# Side-chain recognition between a minibinder and the toxin RelE

The surface covered by the binder on the toxin RelE, from Actinomycetes, consisted of a strand near the amino terminus, two helices and the loop between them. Leucines and a phenylalanine gave it a nonpolar middle, bordered by arginines and acidic residues.

Target sequence: MSEYRTVFRPEAQTELRKVPRDMALRILAKLTELESDPLGLNTTALVSQPDRRRLRVGDYRVIYAIDNGELVVWAVHVGHRSTVYDA

Starting sequence of the 92-residue helical minibinder: SRRERRIRELRRRIRRAARDALRAARKLFGRIGRPDELRSVEHAVREGSSGLLLAMLADDIEHHLGKDGDAQVLVGAIQRLAAAHQQLHEVL

Backbone model:
Amino acid sequence: MSEYRTVFRPEAQTELRKVPRDMALRILAKLTELESDPLGLNTTALVSQPDRRRLRVGDYRVIYAIDNGELVVWAVHVGHRSTVYDA
Amino acid sequence: SRRERRIRELRRRIRRAARDALRAARKLFGRIGRPDELRSVEHAVREGSSGLLLAMLADDIEHHLGKDGDAQVLVGAIQRLAAAHQQLHEVL
């Protein structure tokens, strides 16, 4: 049973709307998997901001943070791997 | 108990809304020829338990496909699914 909820920050929501539809839907499906395991496959901690993590979906990345107190995955940034540097 | 009856009712609503969403997704994405997008939506609908993430899924579909009648049926079903999950979360 998944216990985390995903919340998009306004910037990430705007960024998701710019992603091609097929990749946006795939990102949302992969975030569904993170709700049961936020440290799951295709995720890594950011070196420069170790409280943030990166989910890889094809050529796209989701920058997110985990709030274990509220059981929330905060989607902070979404973008192409070539444009998602330290956010 | 009263709470247990409410939980069973909400789980039935979730199953029904999920069936409706899967049927609508197959119709839409089958018609426009996007089996990859169908797989992504099916995964989120079958595995999602977060009303918030499901609401974001509906919003994204509406944003990109909102003028399509089959898409509107799908959006409505996902919105009902999201609401039922949110209500279940509040009871549990």

All structures and binding effects described here were predicted by a model, and experiments might show otherwise.

In the starting complex, the binder's second and third helices lay against the target helix bearing Leu25, Leu28 and Thr32. The third also reached the target's strand at Arg5, Thr6 and Phe8, while the binder loop joining the two helices passed target Glu35. Each variant carried one mutation and was compared with the working design, the best design up to that point.

## Ser49→Glu

Binder Ser49, in the loop between the second and third helices, only grazed target Glu35. With glutamate in its place, the variant ranked far lower. Glu49 lay against target Met1 and hydrogen-bonded to the backbone of Ser2, but these contacts may not have repaid the cost of fitting a larger side chain into the loop.

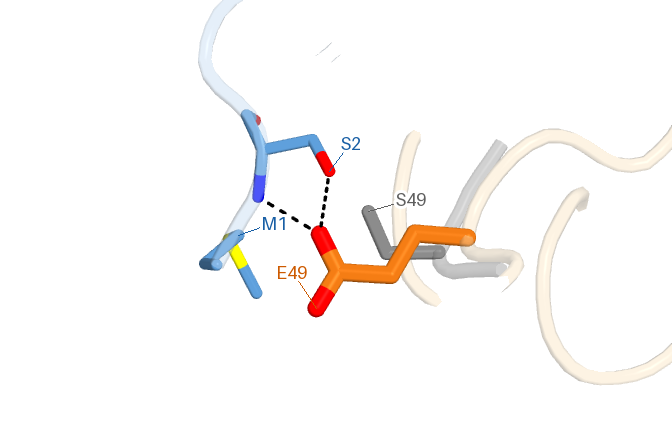
Ser49→Glu, with the old side chain in gray, the new one in orange and target Met1 and Ser2 in blue. Throughout, dashed lines are the polar contacts of just the one model drawn; the text counts only contacts that most of the models share.

## Ser40→Glu

Glutamate replaced Ser40, which rested on target Leu25 from the binder's second helix. Predicted affinity decreased sharply, and the variant could not be placed reliably on the target. A long, charged side chain was probably hard to accommodate against the leucine, where it would have to shed water without gaining a polar partner.

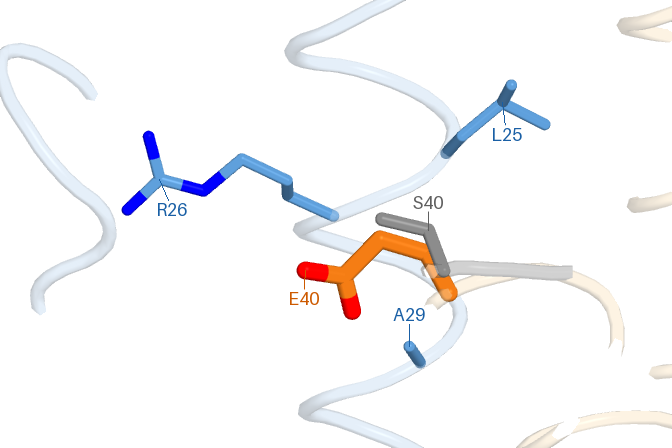
Ser40→Glu beside target Leu25, Arg26 and Ala29.

## Leu53→His

Leu53, on the binder's third helix, sat among target Thr6, Leu31, Thr32 and Glu35. Its mutation to histidine came out far behind in the prediction, leaving the binding geometry uncertain. A flat, polar ring was presumably a poor substitute for an aliphatic side chain between the target's strand and helix.

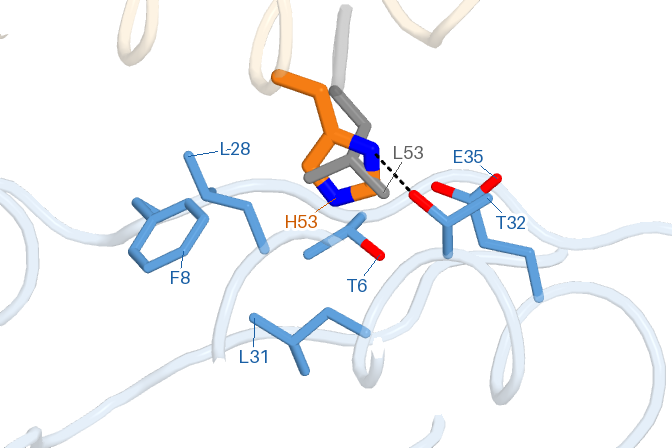
Leu53→His among target Thr6, Phe8, Leu28, Leu31, Thr32 and Glu35.

## Ala44→Arg

Ala44 of the binder's second helix, in faint contact with target Ala29 and Thr32, became arginine. Computed binding went down steeply, and no dependable model of the complex emerged. Alanine's sparse contacts need not have meant spare room, since closely apposed helices often leave space for little more than a methyl group.

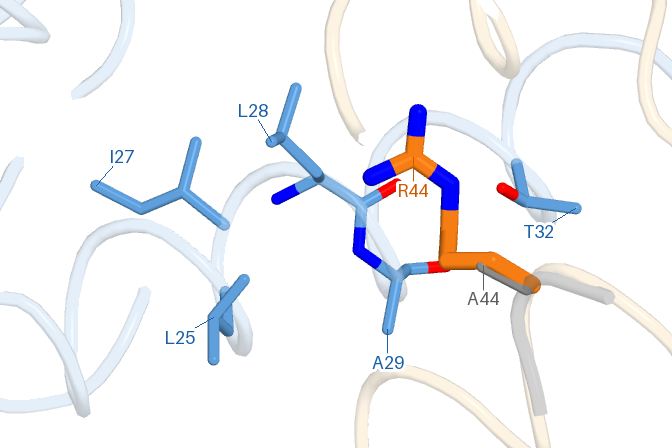
Ala44→Arg, laid onto the earlier design's pose, with target Leu25, Ile27, Leu28, Ala29 and Thr32.

## Ser49→Asn

Binder Ser49, lightly touching target Glu35, was changed this time to asparagine. The variant was far inferior by the score. Asn49 made the same marginal contact, and binder Ser50 now leaned on target Arg5, neither of which explained the loss. Because a neutral amide and an acid both fared badly, the loop seemed to depend on serine's size or conformational preferences.

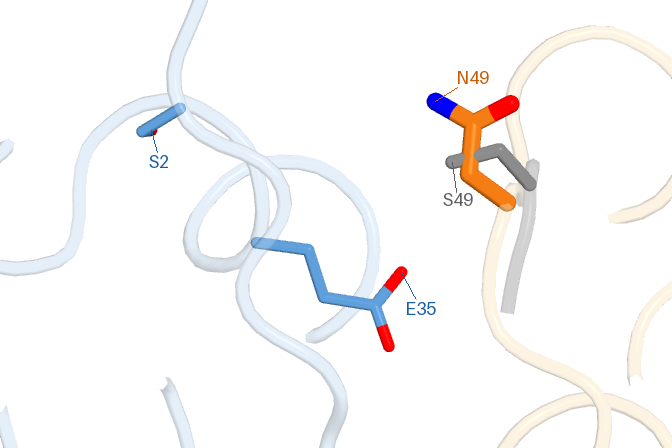
Ser49→Asn with target Ser2 and Glu35.

## His64→Ser

His64, late in the binder's third helix, lay against target Arg21. Shortening it to serine caused a large decrease in predicted affinity. The bound arrangement was too uncertain to interpret, but serine was probably too short to replace the ring as a surface for the arginine.

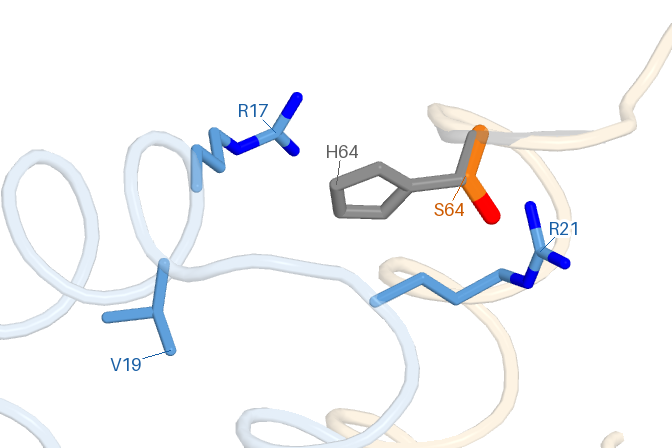
His64→Ser, superimposed on the earlier design's pose, with target Arg17, Val19 and Arg21.

## Leu52→Arg

Arginine replaced Leu52, which touched target Arg5 from the start of the binder's third helix. The variant ranked about level and was not kept. Arg52 brought a positive charge close to Arg5, normally an unfavorable pairing, so the even result suggested that leucine had offered little net benefit.

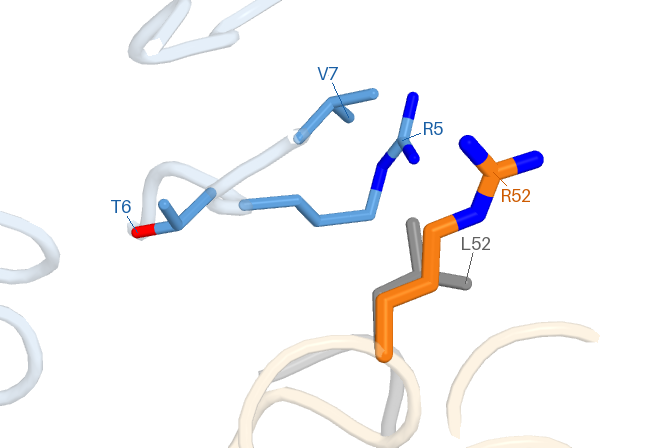
Leu52→Arg beside target Arg5, Thr6 and Val7.

## His64→Trp

Binder His64, the neighbor of target Arg21, was enlarged to tryptophan. This variant came out far behind in the prediction. Trp64 touched both Arg21 and Leu25 of the target, but binder Glu37 lost its salt bridge to Arg21 and sat near the like charge of target Asp22. The indole may have displaced the arginine, disrupting interactions worth more than the added packing.

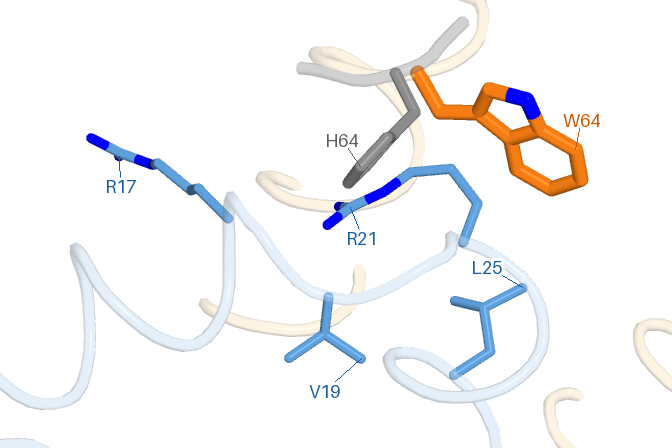
His64→Trp with target Arg17, Val19, Arg21 and Leu25.

## Leu52→Ala

Binder Leu52, in contact with target Arg5, was trimmed to alanine. Predicted affinity increased, and this variant became the working design.

Ala52 only brushed target Thr6, Val7 and Phe8, but nearby hydrogen bonds rearranged. Binder Ser49 took over from Ser50 as the partner of target Glu35, using both backbone and side chain, and binder His43 gained a bond to target Thr32. Removing the branched side chain may have let the helix and adjoining loop settle more comfortably.

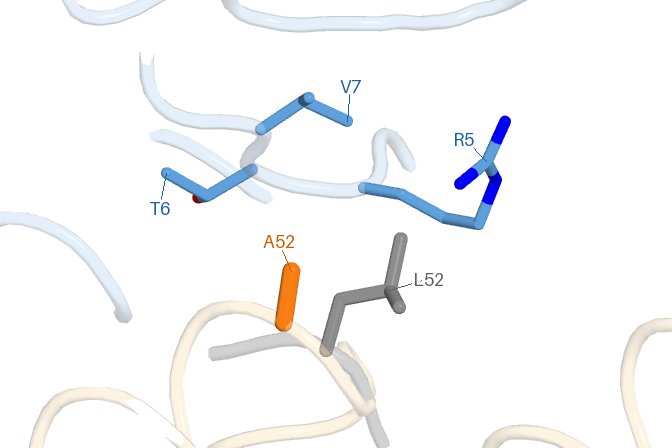
Leu52→Ala alongside target Arg5, Thr6 and Val7.

## Ala52→Ile

The binder's new Ala52, which skimmed the target strand from Thr6 to Phe8, was mutated to isoleucine. Computed binding went down by a wide margin. Ile52 pressed on target Val7, while the side-chain hydrogen bonds from binder Ser49 to target Glu35 and binder His43 to target Thr32 disappeared. Bulk branching close to the backbone plausibly undid the fit that alanine had allowed.

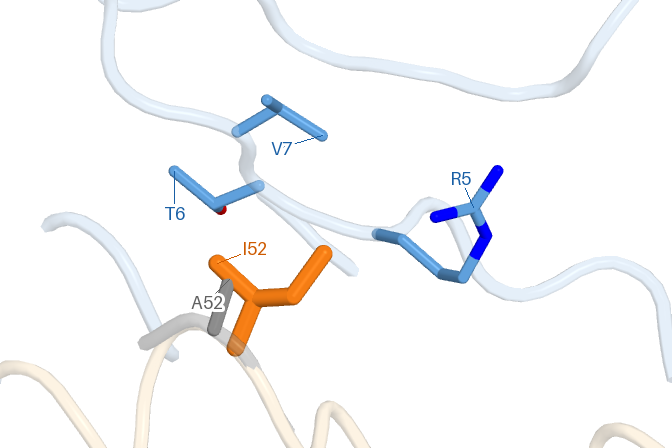
Ala52→Ile next to target Arg5, Thr6 and Val7.

## Leu53→Met

Methionine replaced binder Leu53, then nestled against target Thr6, Leu31 and Thr32. The variant ranked lower. Met53 retained both threonine contacts but lost Leu31, and the same two hydrogen bonds vanished as with Ile52. Together with the histidine result, this suggested that the site favored leucine's shape as well as its nonpolar character.

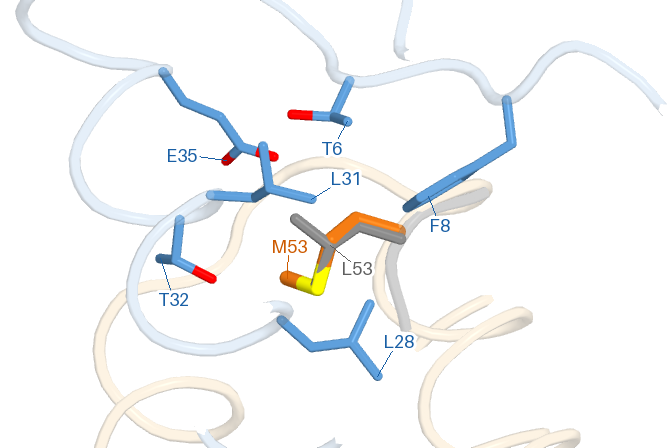
Leu53→Met among target Thr6, Phe8, Leu28, Leu31, Thr32 and Glu35.

## Arg34→Asp

Arg34, in the loop after the binder's first helix, stood near the like charge of target Arg21. Reversing its charge with aspartate gave a variant that was inferior by the score. Asp34 made no lasting contact with the target, although binder Glu37 gained a hydrogen bond to the backbone of target Asp22. The contacts did not explain the decline, which may have arisen within the binder's loop.

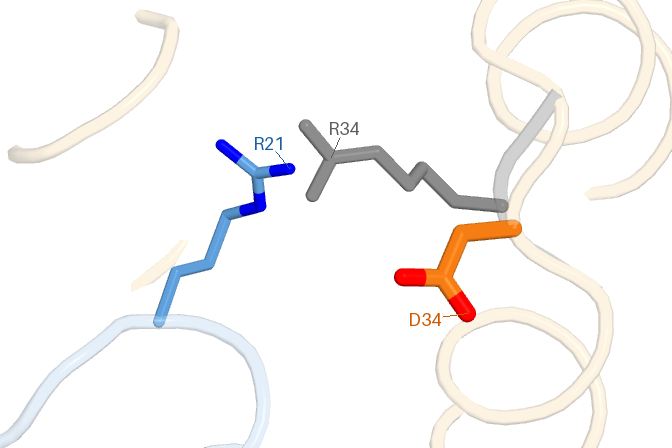
Arg34→Asp with target Arg21.

## Ala52→Gln

Binder Ala52, with its light contact along target Thr6 to Phe8, became glutamine. Predicted affinity was essentially unchanged, and alanine stayed. Gln52 lay on target Val7 and Phe8 and hydrogen-bonded to the Phe8 backbone. Size alone therefore did not seem to govern this position, as a flexible side chain with a polar partner could match alanine.

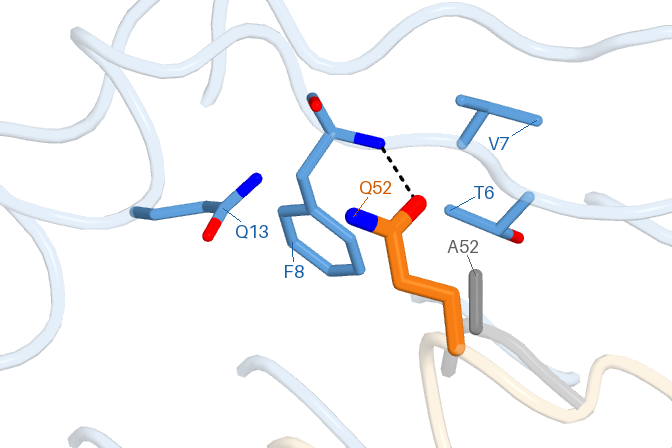
Ala52→Gln with target Thr6, Val7, Phe8 and Gln13.

## Gly48→Ser

Gly48, in the loop before the binder's third helix, scarcely reached target Thr32 and Glu35. When it was mutated to serine, computed binding went up, and Ser48 joined Ala52 in the working design.

Ser48 fitted against Thr32 and hydrogen-bonded to Glu35. Binder Ser49 gave up its side-chain bond to that glutamate, and binder His43 lost its bonds to target Thr32 and Glu33 while gaining packing against Glu33. The new serine contacts, perhaps aided by a less flexible loop, apparently outweighed those losses.

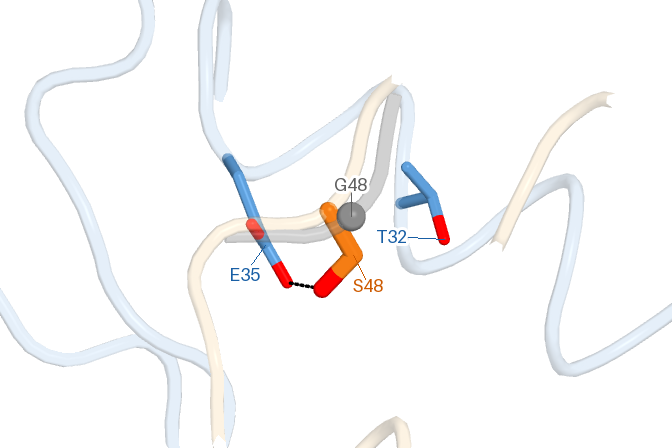
Gly48→Ser beside target Thr32 and Glu35.

## Arg34→Glu

Binder Arg34, still close to target Arg21, was exchanged for glutamate. The variant came out even in the prediction and was not carried forward. Glu34 made only glancing contact with Arg21. Neither acid tried here had formed a salt bridge, which may be why opposite charge brought no advantage.

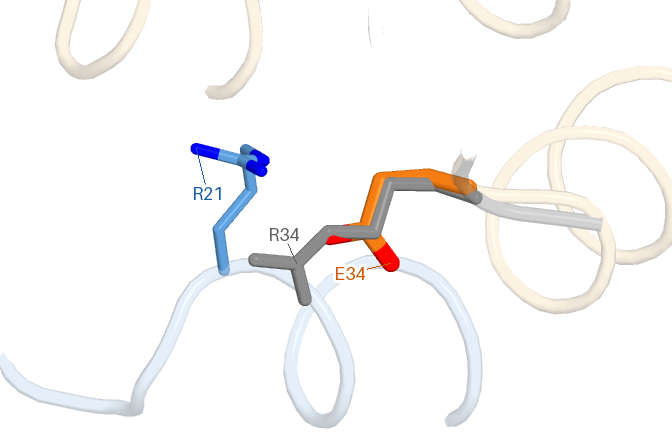
Arg34→Glu shown with target Arg21.

## Met56→Ser

Met56, on the binder's third helix, spanned target Phe8, Gln13 and Leu16. Cutting it back to serine left computed binding about the same, and methionine was retained. Ser56 touched only Phe8, while the backbone of binder Glu47 gained a hydrogen bond to target Ser2. Either that bond compensated, or methionine contributed less than its reach implied.

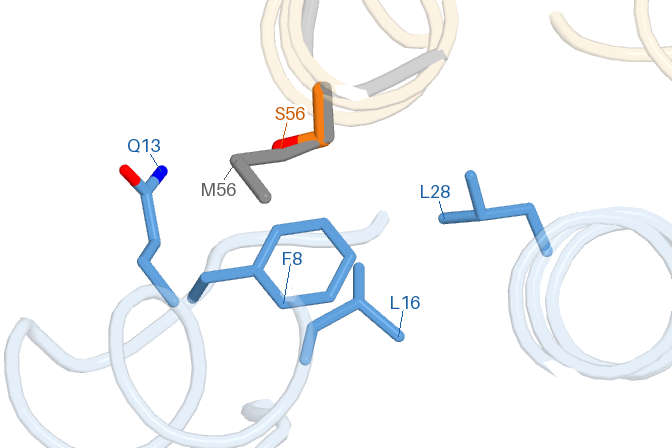
Met56→Ser with target Phe8, Gln13, Leu16 and Leu28.

## His89→Phe

Phenylalanine replaced His89 of the binder's fourth helix, which in the working design rested against target Arg5 and hydrogen-bonded to it. The two designs were comparable by the score, so histidine remained. Phe89 preserved the packing without the bond, suggesting that the hydrogen bond added little.

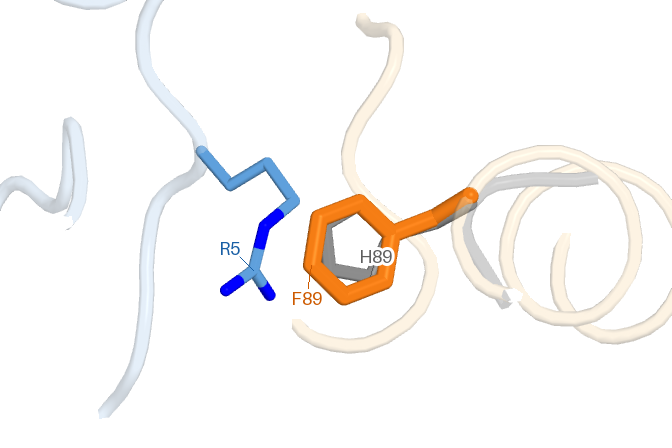
His89→Phe beside target Arg5.

## His63→Trp

His63, on the binder's third helix, was by now only in marginal contact with target Arg17. Its tryptophan variant ranked about the same and was not adopted. Trp63 engaged Arg17 no more closely, so the larger ring probably added little buried surface.

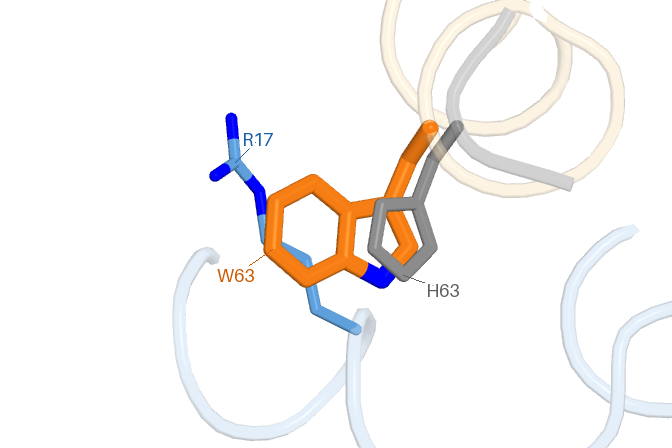
His63→Trp near target Arg17.

## The final design and the target's preferences

The best design overall carried Leu52→Ala and Gly48→Ser. It ranked far higher than the starting design, and its interface was modelled with confidence.

Final sequence: SRRERRIRELRRRIRRAARDALRAARKLFGRIGRPDELRSVEHAVRESSSGALLAMLADDIEHHLGKDGDAQVLVGAIQRLAAAHQQLHEVL

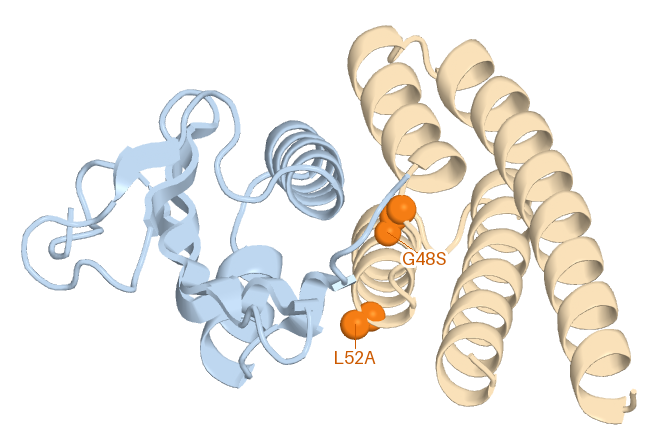
The whole final complex, with the target in pale blue, the binder in pale orange and the changed side chains, Ser48 and Ala52, as orange spheres.

The predictions favored a closely fitted nonpolar center. Binder Leu53, against target Thr6 and Leu31, was preferred to both methionine and histidine. Binder Phe29 and Val41 covered target Leu25, and binder Leu57 met target Leu28, although these positions were never varied. Beside them, the small Ser40 and Ala44 were strongly preferred to the long, charged replacements tried.

Near target Glu35, the predictions favored small hydrogen-bond donors, with serine at binder positions 48 and 49. Position 52, facing the target's strand, did best with alanine or glutamine and less well with branched hydrophobic residues. At the other end of the interface, target Arg21 was held by binder His64 and a salt bridge from binder Glu37, and histidine suited it far better than serine or tryptophan.

Binder positions 56, 63 and 89 each tolerated the one substitution tried, while reversing the charge at position 34 gained nothing. By these predictions, the changes to avoid were replacing Leu53 or His64, putting isoleucine at position 52, and introducing larger polar or charged side chains at positions 40, 44 and 49, even where the original residue had hardly touched the target.